Mutating an antibody Fv against an MmcQ/YjbR family protein

The target is an MmcQ/YjbR family DNA-binding protein from Rhodobacterales.

Target sequence, whose residues take no prefix: MTQALEDHAGSLPGAWMVVQWMGAHVFKVGPGQKAKVFAIFADKTGRVTLKCKDAETAAFLIEIGAAEKAPHLPRGGWAAFSLKDVDEADLKERIETSYDAVRATLTKAAQADIPAR

Starting Fv, numbered sequentially along its heavy (H:) and light (L:) chains: VH: QVQLVQSGAEVKKPGASVKVSCKGSGYTFNVGFIHWVRQAPGQRLEWIGEIFIPNGTKKYNQKFKGRVTLTVDISASTAYMELSSLRSEDTAVYYCARPSDNDIFDDGFHIWGQGTLVTVSS VL: DVVMTQSPLSLPVTPGEPASISCRSSQSLLDGDGYTDLNWYLQKPGQSPQLLIYGGSNRASGVPDRFSGSGSGTDFTLKISRVEAEDVGVYYCMQDDDYPFTFGQGTKVEIK

Computed backbone of the complex, before any changes:
């Protein structure tokens, strides 16, 4: 079910996973403590929370009902996607979009240590 | 209650090694990072390195590279810092510390061990 | 390495009065999503450091609201609106923007 999506997230350069937030699988990119979250898999909700390319895109997807608001992420640009209702290929692309957007917010030094994809 | 409890004071001779332990309690130990920080008498705090508990991935301050080894024993809920080839300037209080697990955007060291005095004297 | 410079290094205070501590970094601590990688710690006499402020301005749990952090870029300030006797100790700023993480020299606050 979600294993293929998690495997895809973990395969991205510099990506790694930690269990946080009472059992969520939290995927980060970057080294050590400076790494940033790009995907949150929460079995309790049946959703994956991902960053969109910009806040307007996230707001549009939520408005049309293609995604839901991501609680606890006040900076905007994040949306929660249904693991059962969204096609796996589309979720893989959205995972890649989130990864790219988050990687771009790392410091120059941190980005230099991560292979391009 | 979240705690980090460190091993007791050590007295060492130059050239020896020391291994300081840091036992966690009151939380799930197998998440997040343990950092090590030292403070020599009258000096500022100095970051030694970090270890990611789940997989043992480490980063070291290059000042200590080659002399410091960070490890974890998950079954004992304990992190270790070993410093080799000790010199008199390594005399300091050594702390373990960690971020909170409650906020994924929170960088600060919320929890500190009580400190371990390591004295290096001839 | 990022150099963190505090001033003053010694700060005698009278209880009930405000206090202010400055911290300057040798490079900007603002990351790409606007988060400031600057933390403040208090080390009371005989104790381990304790976190006061993280992310430039966020108070850690249990820290009184008389403590506030401000600033961005390279210049940061910790303020104590009304100093209490229990606030004595050494205050350190720390950056966790770039490895190795580095601390300021410390500001010793004491009652005159």
């Amino acid at each position: 079910m979600t294993q293929a999506l998690e495997d895809h997230a973990g395969s991205l350069p510099g990506a790694w996973m930690v269990v946080q937030w009472m059992g969520a699988h939290v995927f980060k990119v970057g080294p050590g403590q400076k790494a940033k979250v790009f995907a949150i898999f929460a079995d309790k909700t049946g959703r994956v929370t991902l960053k969109c390319k910009d806040a307007e895109t996230a707001a549009f997807l939520i408005e049309i009902g293609a995604a839901e608001k991501a609680p606890h992420l006040p900076r905007g640009g994040w949306a929660a996607f249904s693991l059962k209702d969204v096609d796996e290929a589309d979720l893989k692309e959205r995972i890649e979009t989130s990864y790219d957007a988050v990687r771009a917010t790392l410091t120059k030094a941190a980005q230099a240590d991560i292979p391009a994809r | 209650q979240v705690q980090l409890v460190q091993s007791g004071a050590e007295v060492k001779k130059p050239g020896a090694s020391v291994k300081v332990s840091c036992k966690g309690s009151g939380y799930t130990f197998n998440v997040g990072f343990i950092h090590w920080v030292r403070q020599a008498p009258g000096q500022r705090l100095e970051w030694i390195g970090e270890i990611f508990i789940p997989n043992g991935t480490k980063k070291y301050n290059q000042k200590f590279k080659g002399r410091v080894t960070l490890t974890v024993d998950i079954s004992a809920s304990t992190a270790y810092m070993e410093l080799s080839s000790l010199r008199s300037e390594d005399t300091a209080v050594y702390y373990c510390a960690r971020p909170s697990d409650n906020d994924i955007f929170d960088d600060g060291f919320h929890i500190w061990g009580q400190g371990t005095l390591v004295t290096v004297s001839s | 390495d990022v150099v963190m410079t505090q001033s003053p290094l010694s700060l005698p205070v009278t209880p009930g009065e405000p206090a202010s501590i400055s911290c300057r970094s040798s490079q900007s601590l603002l990351d790409g999503d606007g988060y400031t990688d600057l933390n403040w710690y208090l080390q009371k006499p005989g104790q381990s450091p304790q976190l006061l402020i993280y992310g430039g301005s966020n108070r850690a749990s249990g820290v009184p609201d008389r403590f506030s952090g401000s600033g961005s870029g390279t210049d940061f300030t910790l303020k104590i609106s009304r100093v209490e006797a229990e606030d004595v100790g050494v205050y350190y700023c720390m950056q966790d923007d770039d490895y190795p993480f580095t601390f300021g020299q410390g500001t010793k606050v004491e009652i005159k």

All structures and binding effects here are computed predictions, not laboratory measurements.

What does H:V31E do in CDR-H1, where H:Val31 only grazes target Val19?

Result: Predicted binding is about the same, and the starting Fv remains the working design. The mutant cannot be placed reliably, so the glutamate's contacts are unknown.

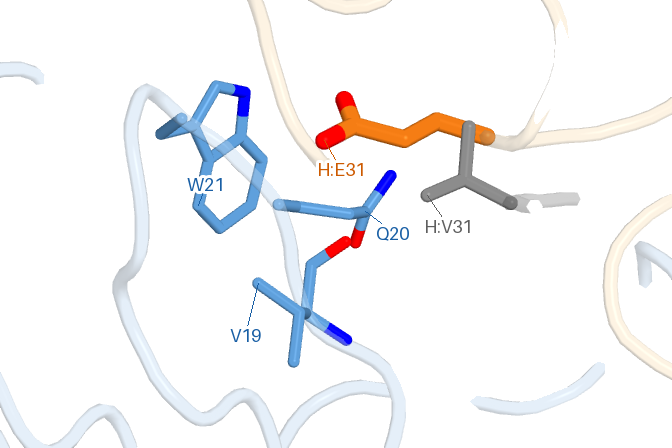
H:V31E, with the old side chain in gray, the new one in orange, and target Val19, Gln20 and Trp21 in blue. Throughout, dashed lines are the polar contacts of just the one model drawn; a bond that most other predictions lack is treated as absent in the text.

L:Asp33 in CDR-L1 forms salt bridges with Lys36 and Arg75 and rests against Thr105. How does L:D33N fare?

Result: The mutation is predicted to weaken binding and is dropped. There is no dependable pose, but asparagine keeps aspartate's size without its charge, which suggests that the charge matters.

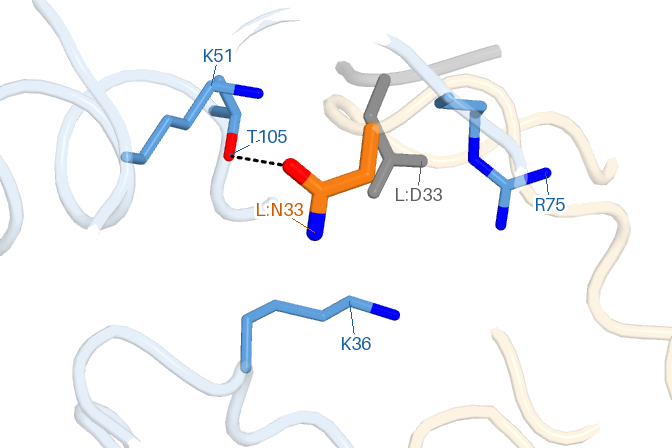
L:D33N with target Lys36, Lys51, Arg75 and Thr105.

What happens when H:I104V, H:D107H and L:F101E are combined? In CDR-H3, H:Ile104 lies against Trp21 and Val37, and H:Asp107 brushes Gln33. In CDR-L3, L:Phe101 contacts Gln33 and Lys34.

Result: The mutant ranks about level with the working design and is not kept. Its geometry is uncertain, and the individual effects could be small or could cancel.

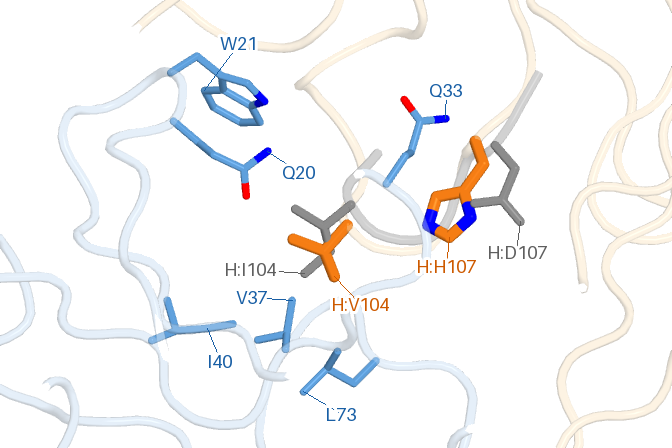
H:I104V and H:D107H with target residues including Trp21, Gln33 and Val37.

L:Asp98 in CDR-L3 has no consistent contact with the target. What follows from L:D98W?

Result: The mutant ranks lower and is set aside. With no trustworthy pose for the bulky tryptophan, the contacts do not explain the loss.

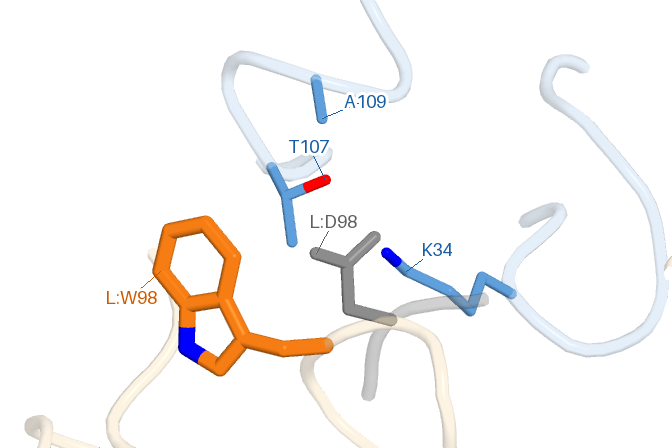
L:D98W with target Lys34, Thr107 and Ala109.

H:Phe52 in CDR-H2 sits against Trp16 and Val18 on a target strand. How does H:F52H compare?

Result: The mutation is predicted to strengthen binding and enters the working design. Histidine still meets Trp16. Elsewhere, H:Val31 gains contact with Gln20, while L:Asp33 loses its salt bridge to Arg75. A smaller, more polar ring may preserve the aromatic contact while letting nearby loops settle differently.

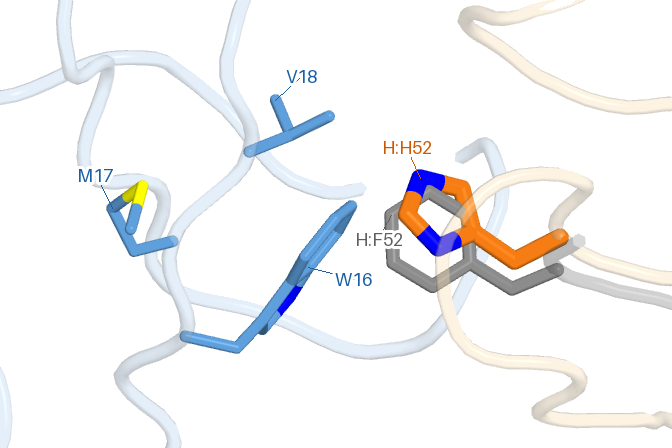
H:F52H with target Trp16, Met17 and Val18.

In the working design, H:Phe105 of CDR-H3 leans on Arg75 in a target loop. What is the effect of H:F105Y?

Result: The mutant scores above the working design and replaces it. Tyrosine keeps the Arg75 contact, and H:Asp107 gains a salt bridge to Lys34. H:Val31 loses Gln20, and a backbone hydrogen bond from L:Asp97 to Lys34 disappears. A more polar ring may suit the charged arginine, although no hydrogen bond from the hydroxyl appears to account for the gain.

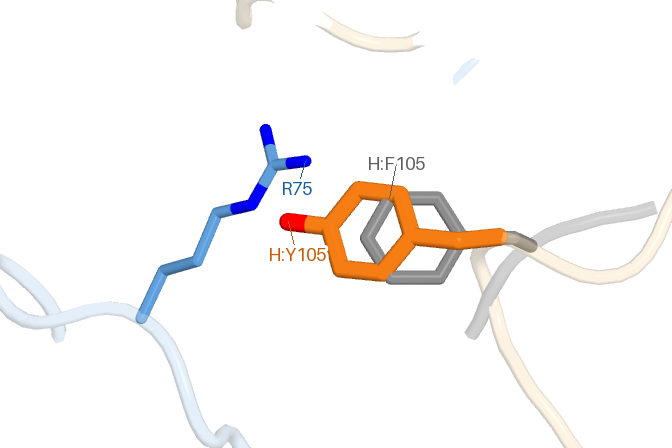
H:F105Y with target Arg75.

What comes of making H:V31E, H:K59I and L:D97F together? The old contacts are all marginal: H:Val31 with Val19, H:Lys59 in CDR-H2 with Pro31 and Asp113, and L:Asp97 in CDR-L3 with Lys34 and Thr107.

Result: The combination is predicted to boost binding, and all three mutations carry forward. H:Glu31 lies against Gln20 and hydrogen bonds to the Trp21 backbone, H:Ile59 meets Pro31, and L:Phe97 rests on Thr107. H:Glu50 also gains packing against Gln33 and L:Tyr99 a hydrogen bond to the Lys34 backbone, while H:Phe33 loses Trp16. Turning marginal contacts into closer ones probably helps, but no single mutation can take the credit, and H:V31E alone makes little difference in the starting Fv.

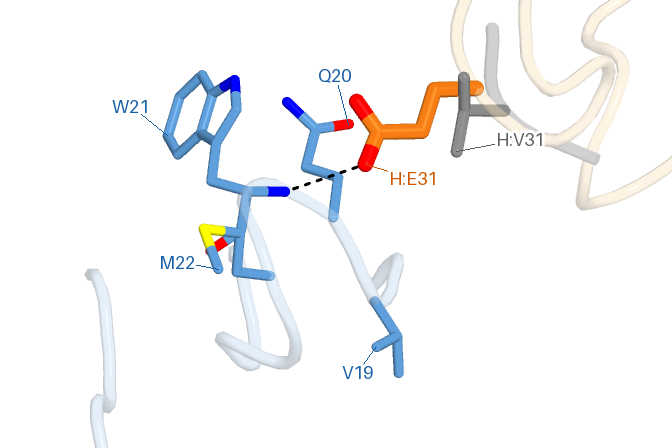
H:V31E with target Val19, Gln20, Trp21 and Met22.

H:Asp103 in CDR-H3 skims Gln20, Trp21 and Gln33. What does H:D103S do?

Result: The mutation is computed to be roughly neutral and is not adopted. Serine makes only faint contact with Trp21, and the acid it replaces seems to contribute little.

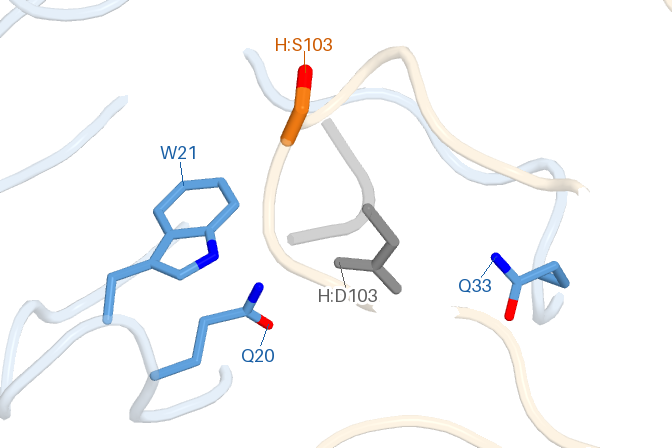
H:D103S with target Gln20, Trp21 and Gln33.

H:Asp107 has no persistent target contact in the current working design. How does H:D107Y fare?

Result: The ranking hardly moves, and the working design stays. H:Tyr107 lies against Gln33 and makes a backbone hydrogen bond to it, so added contacts do not necessarily improve predicted binding.

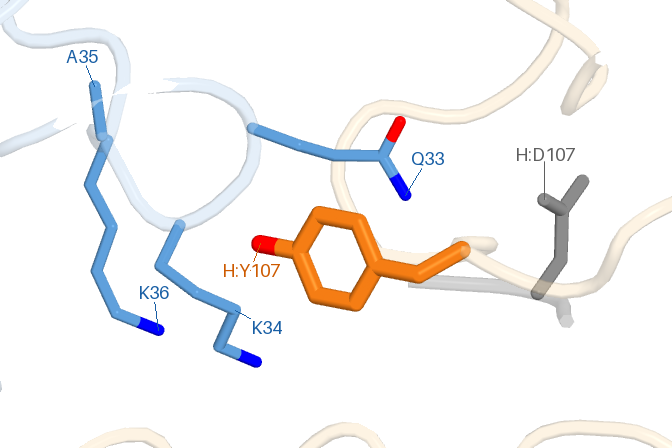
H:D107Y with target Gln33, Lys34, Ala35 and Lys36.

L:Tyr99 in CDR-L3 hydrogen bonds to the backbone of Gln33 and Lys34 and presses against Lys34. What happens with L:Y99R?

Result: The mutation is predicted to diminish binding and is discarded. Arginine bonds to the Pro31 backbone instead. L:Asp96 gains a salt bridge to Lys34, but H:Glu31 loses its bond to Trp21, H:Glu50 its packing against Gln33, and H:Pro54 its contact with Val18. The tyrosine ring likely holds this target loop in a position that also suits the heavy chain.

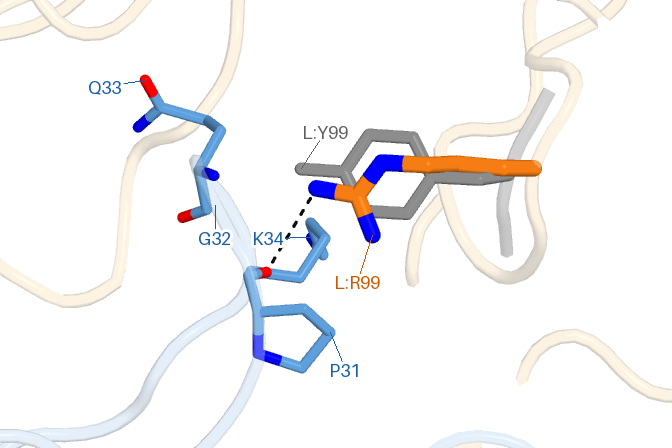
L:Y99R with target Pro31, Gly32, Gln33 and Lys34.

H:Glu50 in CDR-H2 sits against Gln33 and hydrogen bonds to its backbone. What is the effect of H:E50S?

Result: The mutant scores far below the working design and is dropped. No reliable pose emerges, but serine is uncharged and probably too short to reach the same backbone.

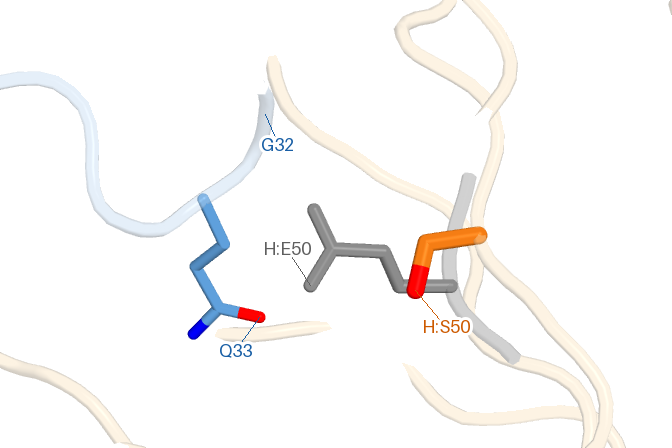
H:E50S with target Gly32 and Gln33.

How do H:F33N, H:E50Q and H:P54W perform together? H:Phe33 in CDR-H1 contacts Gly32 and Gln33, H:Glu50 bonds to the Gln33 backbone, and H:Pro54 in CDR-H2 rests on Val18.

Result: The set is computed to be strongly unfavorable and is not kept. Its placement is unresolved. Losing the ring, neutralizing the glutamate or crowding Val18 could each contribute, and this mutant cannot separate them.

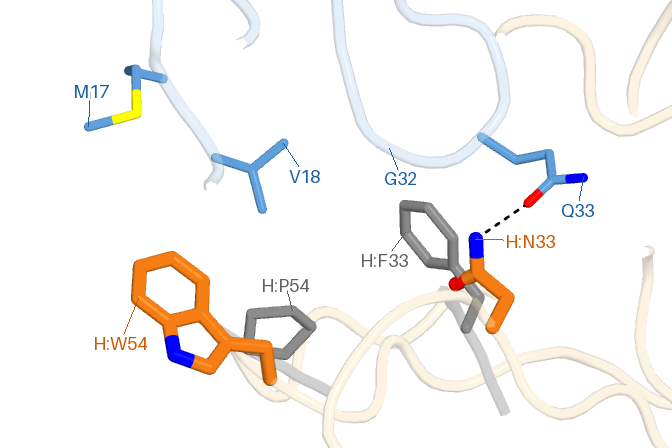
H:P54W and H:F33N with target Met17, Val18, Gly32 and Gln33.

What follows from H:T57Q, H:D103S and H:D106E? H:Thr57 in CDR-H2 has no regular target partner, H:Asp103 skims Gln20, Trp21 and Gln33, and H:Asp106 in CDR-H3 forms a salt bridge with Lys34.

Result: Predicted binding is essentially unchanged, and the working design stands. None of the new residues holds a steady contact. The lost salt bridge may be dispensable because L:Asp37 also pairs with Lys34.

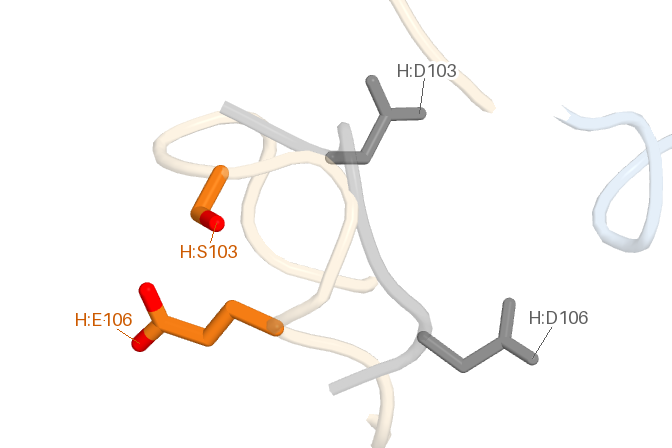
H:D103S and H:D106E, with the old binder laid onto the new pose and no target residue near enough to draw.

What do H:E50R, L:G32A and L:G34A do together? H:Glu50 engages Gln33, while in CDR-L1, L:Gly32 shares a backbone-to-backbone hydrogen bond with Thr105 on a target helix and L:Gly34 brushes Arg75.

Result: The mutant ranks far lower and is set aside, with no dependable structure to inspect. Arginine cannot accept a hydrogen bond as glutamate does, and the alanines may strain a loop shaped by glycines. Either or both could be responsible.

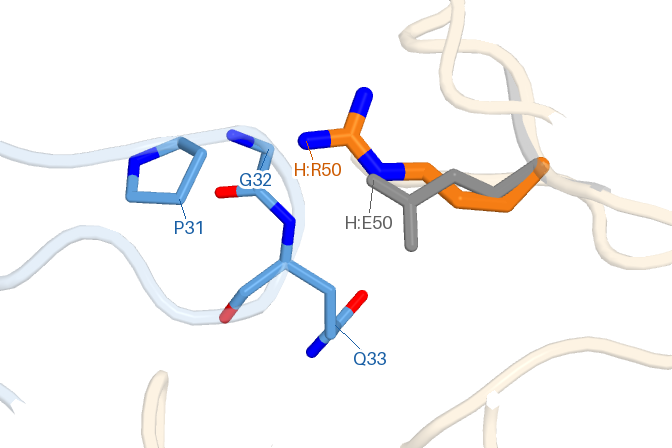
H:E50R laid onto the earlier design's pose, with target Pro31, Gly32 and Gln33.

L:Asp33 now forms salt bridges with the strand residues Lys36 and Lys51 and contacts Thr105. How does L:D33Y compare?

Result: The mutation is predicted to weaken binding greatly and is discarded. Tyrosine lies against Lys36, Trp78 and Val102 and hydrogen bonds to the Val37 backbone. The salt bridges are gone, along with the bond from L:Gly32 to Thr105 and the contact of H:Glu31 with Gln20. Asparagine also ranks lower here, so lost charge is the likely shared cause, with tyrosine's bulk perhaps displacing the loop as well.

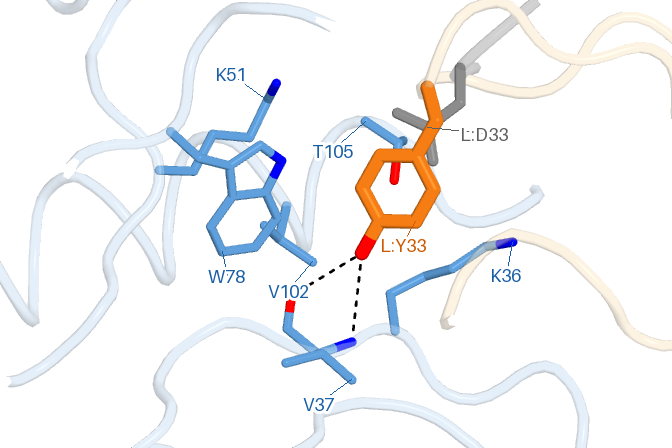
L:D33Y with target Lys36, Val37, Lys51, Trp78, Val102 and Thr105.

What happens with H:N102Q, L:F97L and L:F101K? H:Asn102 in CDR-H3 grazes Trp21, L:Phe97 rests on Thr107, and L:Phe101 lies against Lys34.

Result: The mutant scores below the working design and is not adopted. H:Gln102 still grazes Trp21 and L:Leu97 keeps Thr107, but L:Lys101 scarcely reaches Gln33 and Lys34. H:Glu31 loses its bond to Trp21, and H:Glu50 its packing against Gln33. A positive charge beside Lys34 is a plausible cause, consistent with the level ranking of the mutant containing L:F101E, but neither substitution is tested alone.

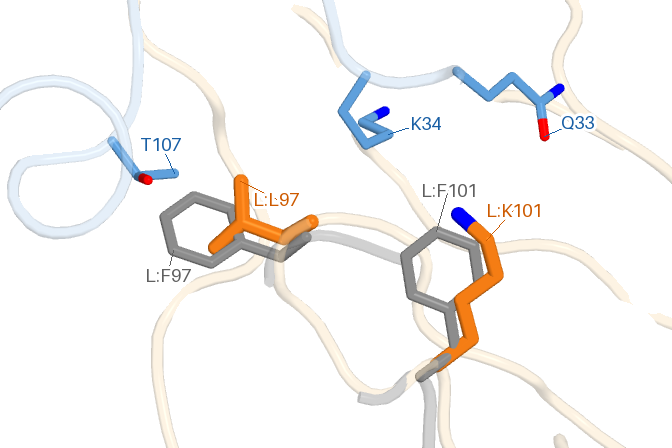
L:F97L and L:F101K with target Gln33, Lys34 and Thr107.

The best design overall carries H:V31E, H:F52H, H:K59I, H:F105Y and L:D97F. It ranks far higher than the starting Fv, and its interface is predicted with moderate confidence.

Final sequence: VH: QVQLVQSGAEVKKPGASVKVSCKGSGYTFNEGFIHWVRQAPGQRLEWIGEIHIPNGTKIYNQKFKGRVTLTVDISASTAYMELSSLRSEDTAVYYCARPSDNDIYDDGFHIWGQGTLVTVSS VL: DVVMTQSPLSLPVTPGEPASISCRSSQSLLDGDGYTDLNWYLQKPGQSPQLLIYGGSNRASGVPDRFSGSGSGTDFTLKISRVEAEDVGVYYCMQDFDYPFTFGQGTKVEIK

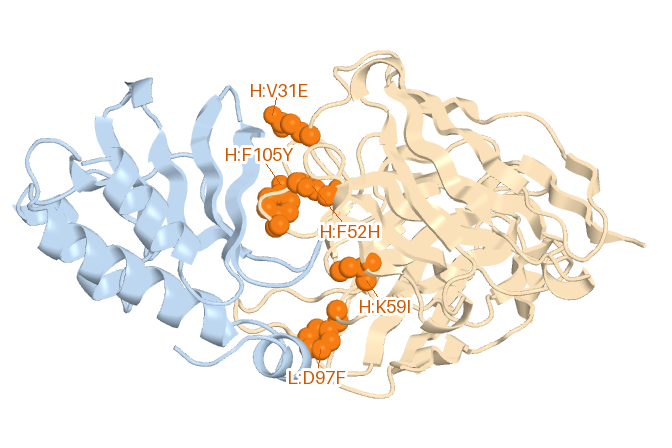
The final complex, with the target in pale blue, the binder in pale orange and the side chains that differ from the start as orange spheres.

The predictions favor a binder that surrounds the target loop from Pro31 to Lys34 and offers acids to the nearby lysines. Single mutations give the clearest support for H:Glu50, which reaches the Gln33 backbone, L:Tyr99, which combines ring packing with hydrogen bonds to the loop backbone, and L:Asp33, a small acid facing Lys36 and Lys51. In the model, H:Phe33 and L:Phe101 add rings against the loop, L:Asp31 and L:Asp37 add salt bridges, and L:Gly32 bonds to the Thr105 backbone.

Around this center, the predictions prefer polar aromatics to phenylalanine at H:His52 and H:Tyr105. They also favor, as a group, H:Glu31 near Gln20 and Trp21 and the hydrophobic H:Ile59 and L:Phe97 against Pro31 and Thr107. H:Asp103 and H:Asp107 tolerate the replacements tried.

The models argue against removing the charge of L:Asp33, shortening H:Glu50 to serine, or replacing L:Asp98 with tryptophan. Every mutant that brings a new positive charge to the Pro31 to Lys34 loop also ranks lower, although only L:Y99R tests such a change by itself.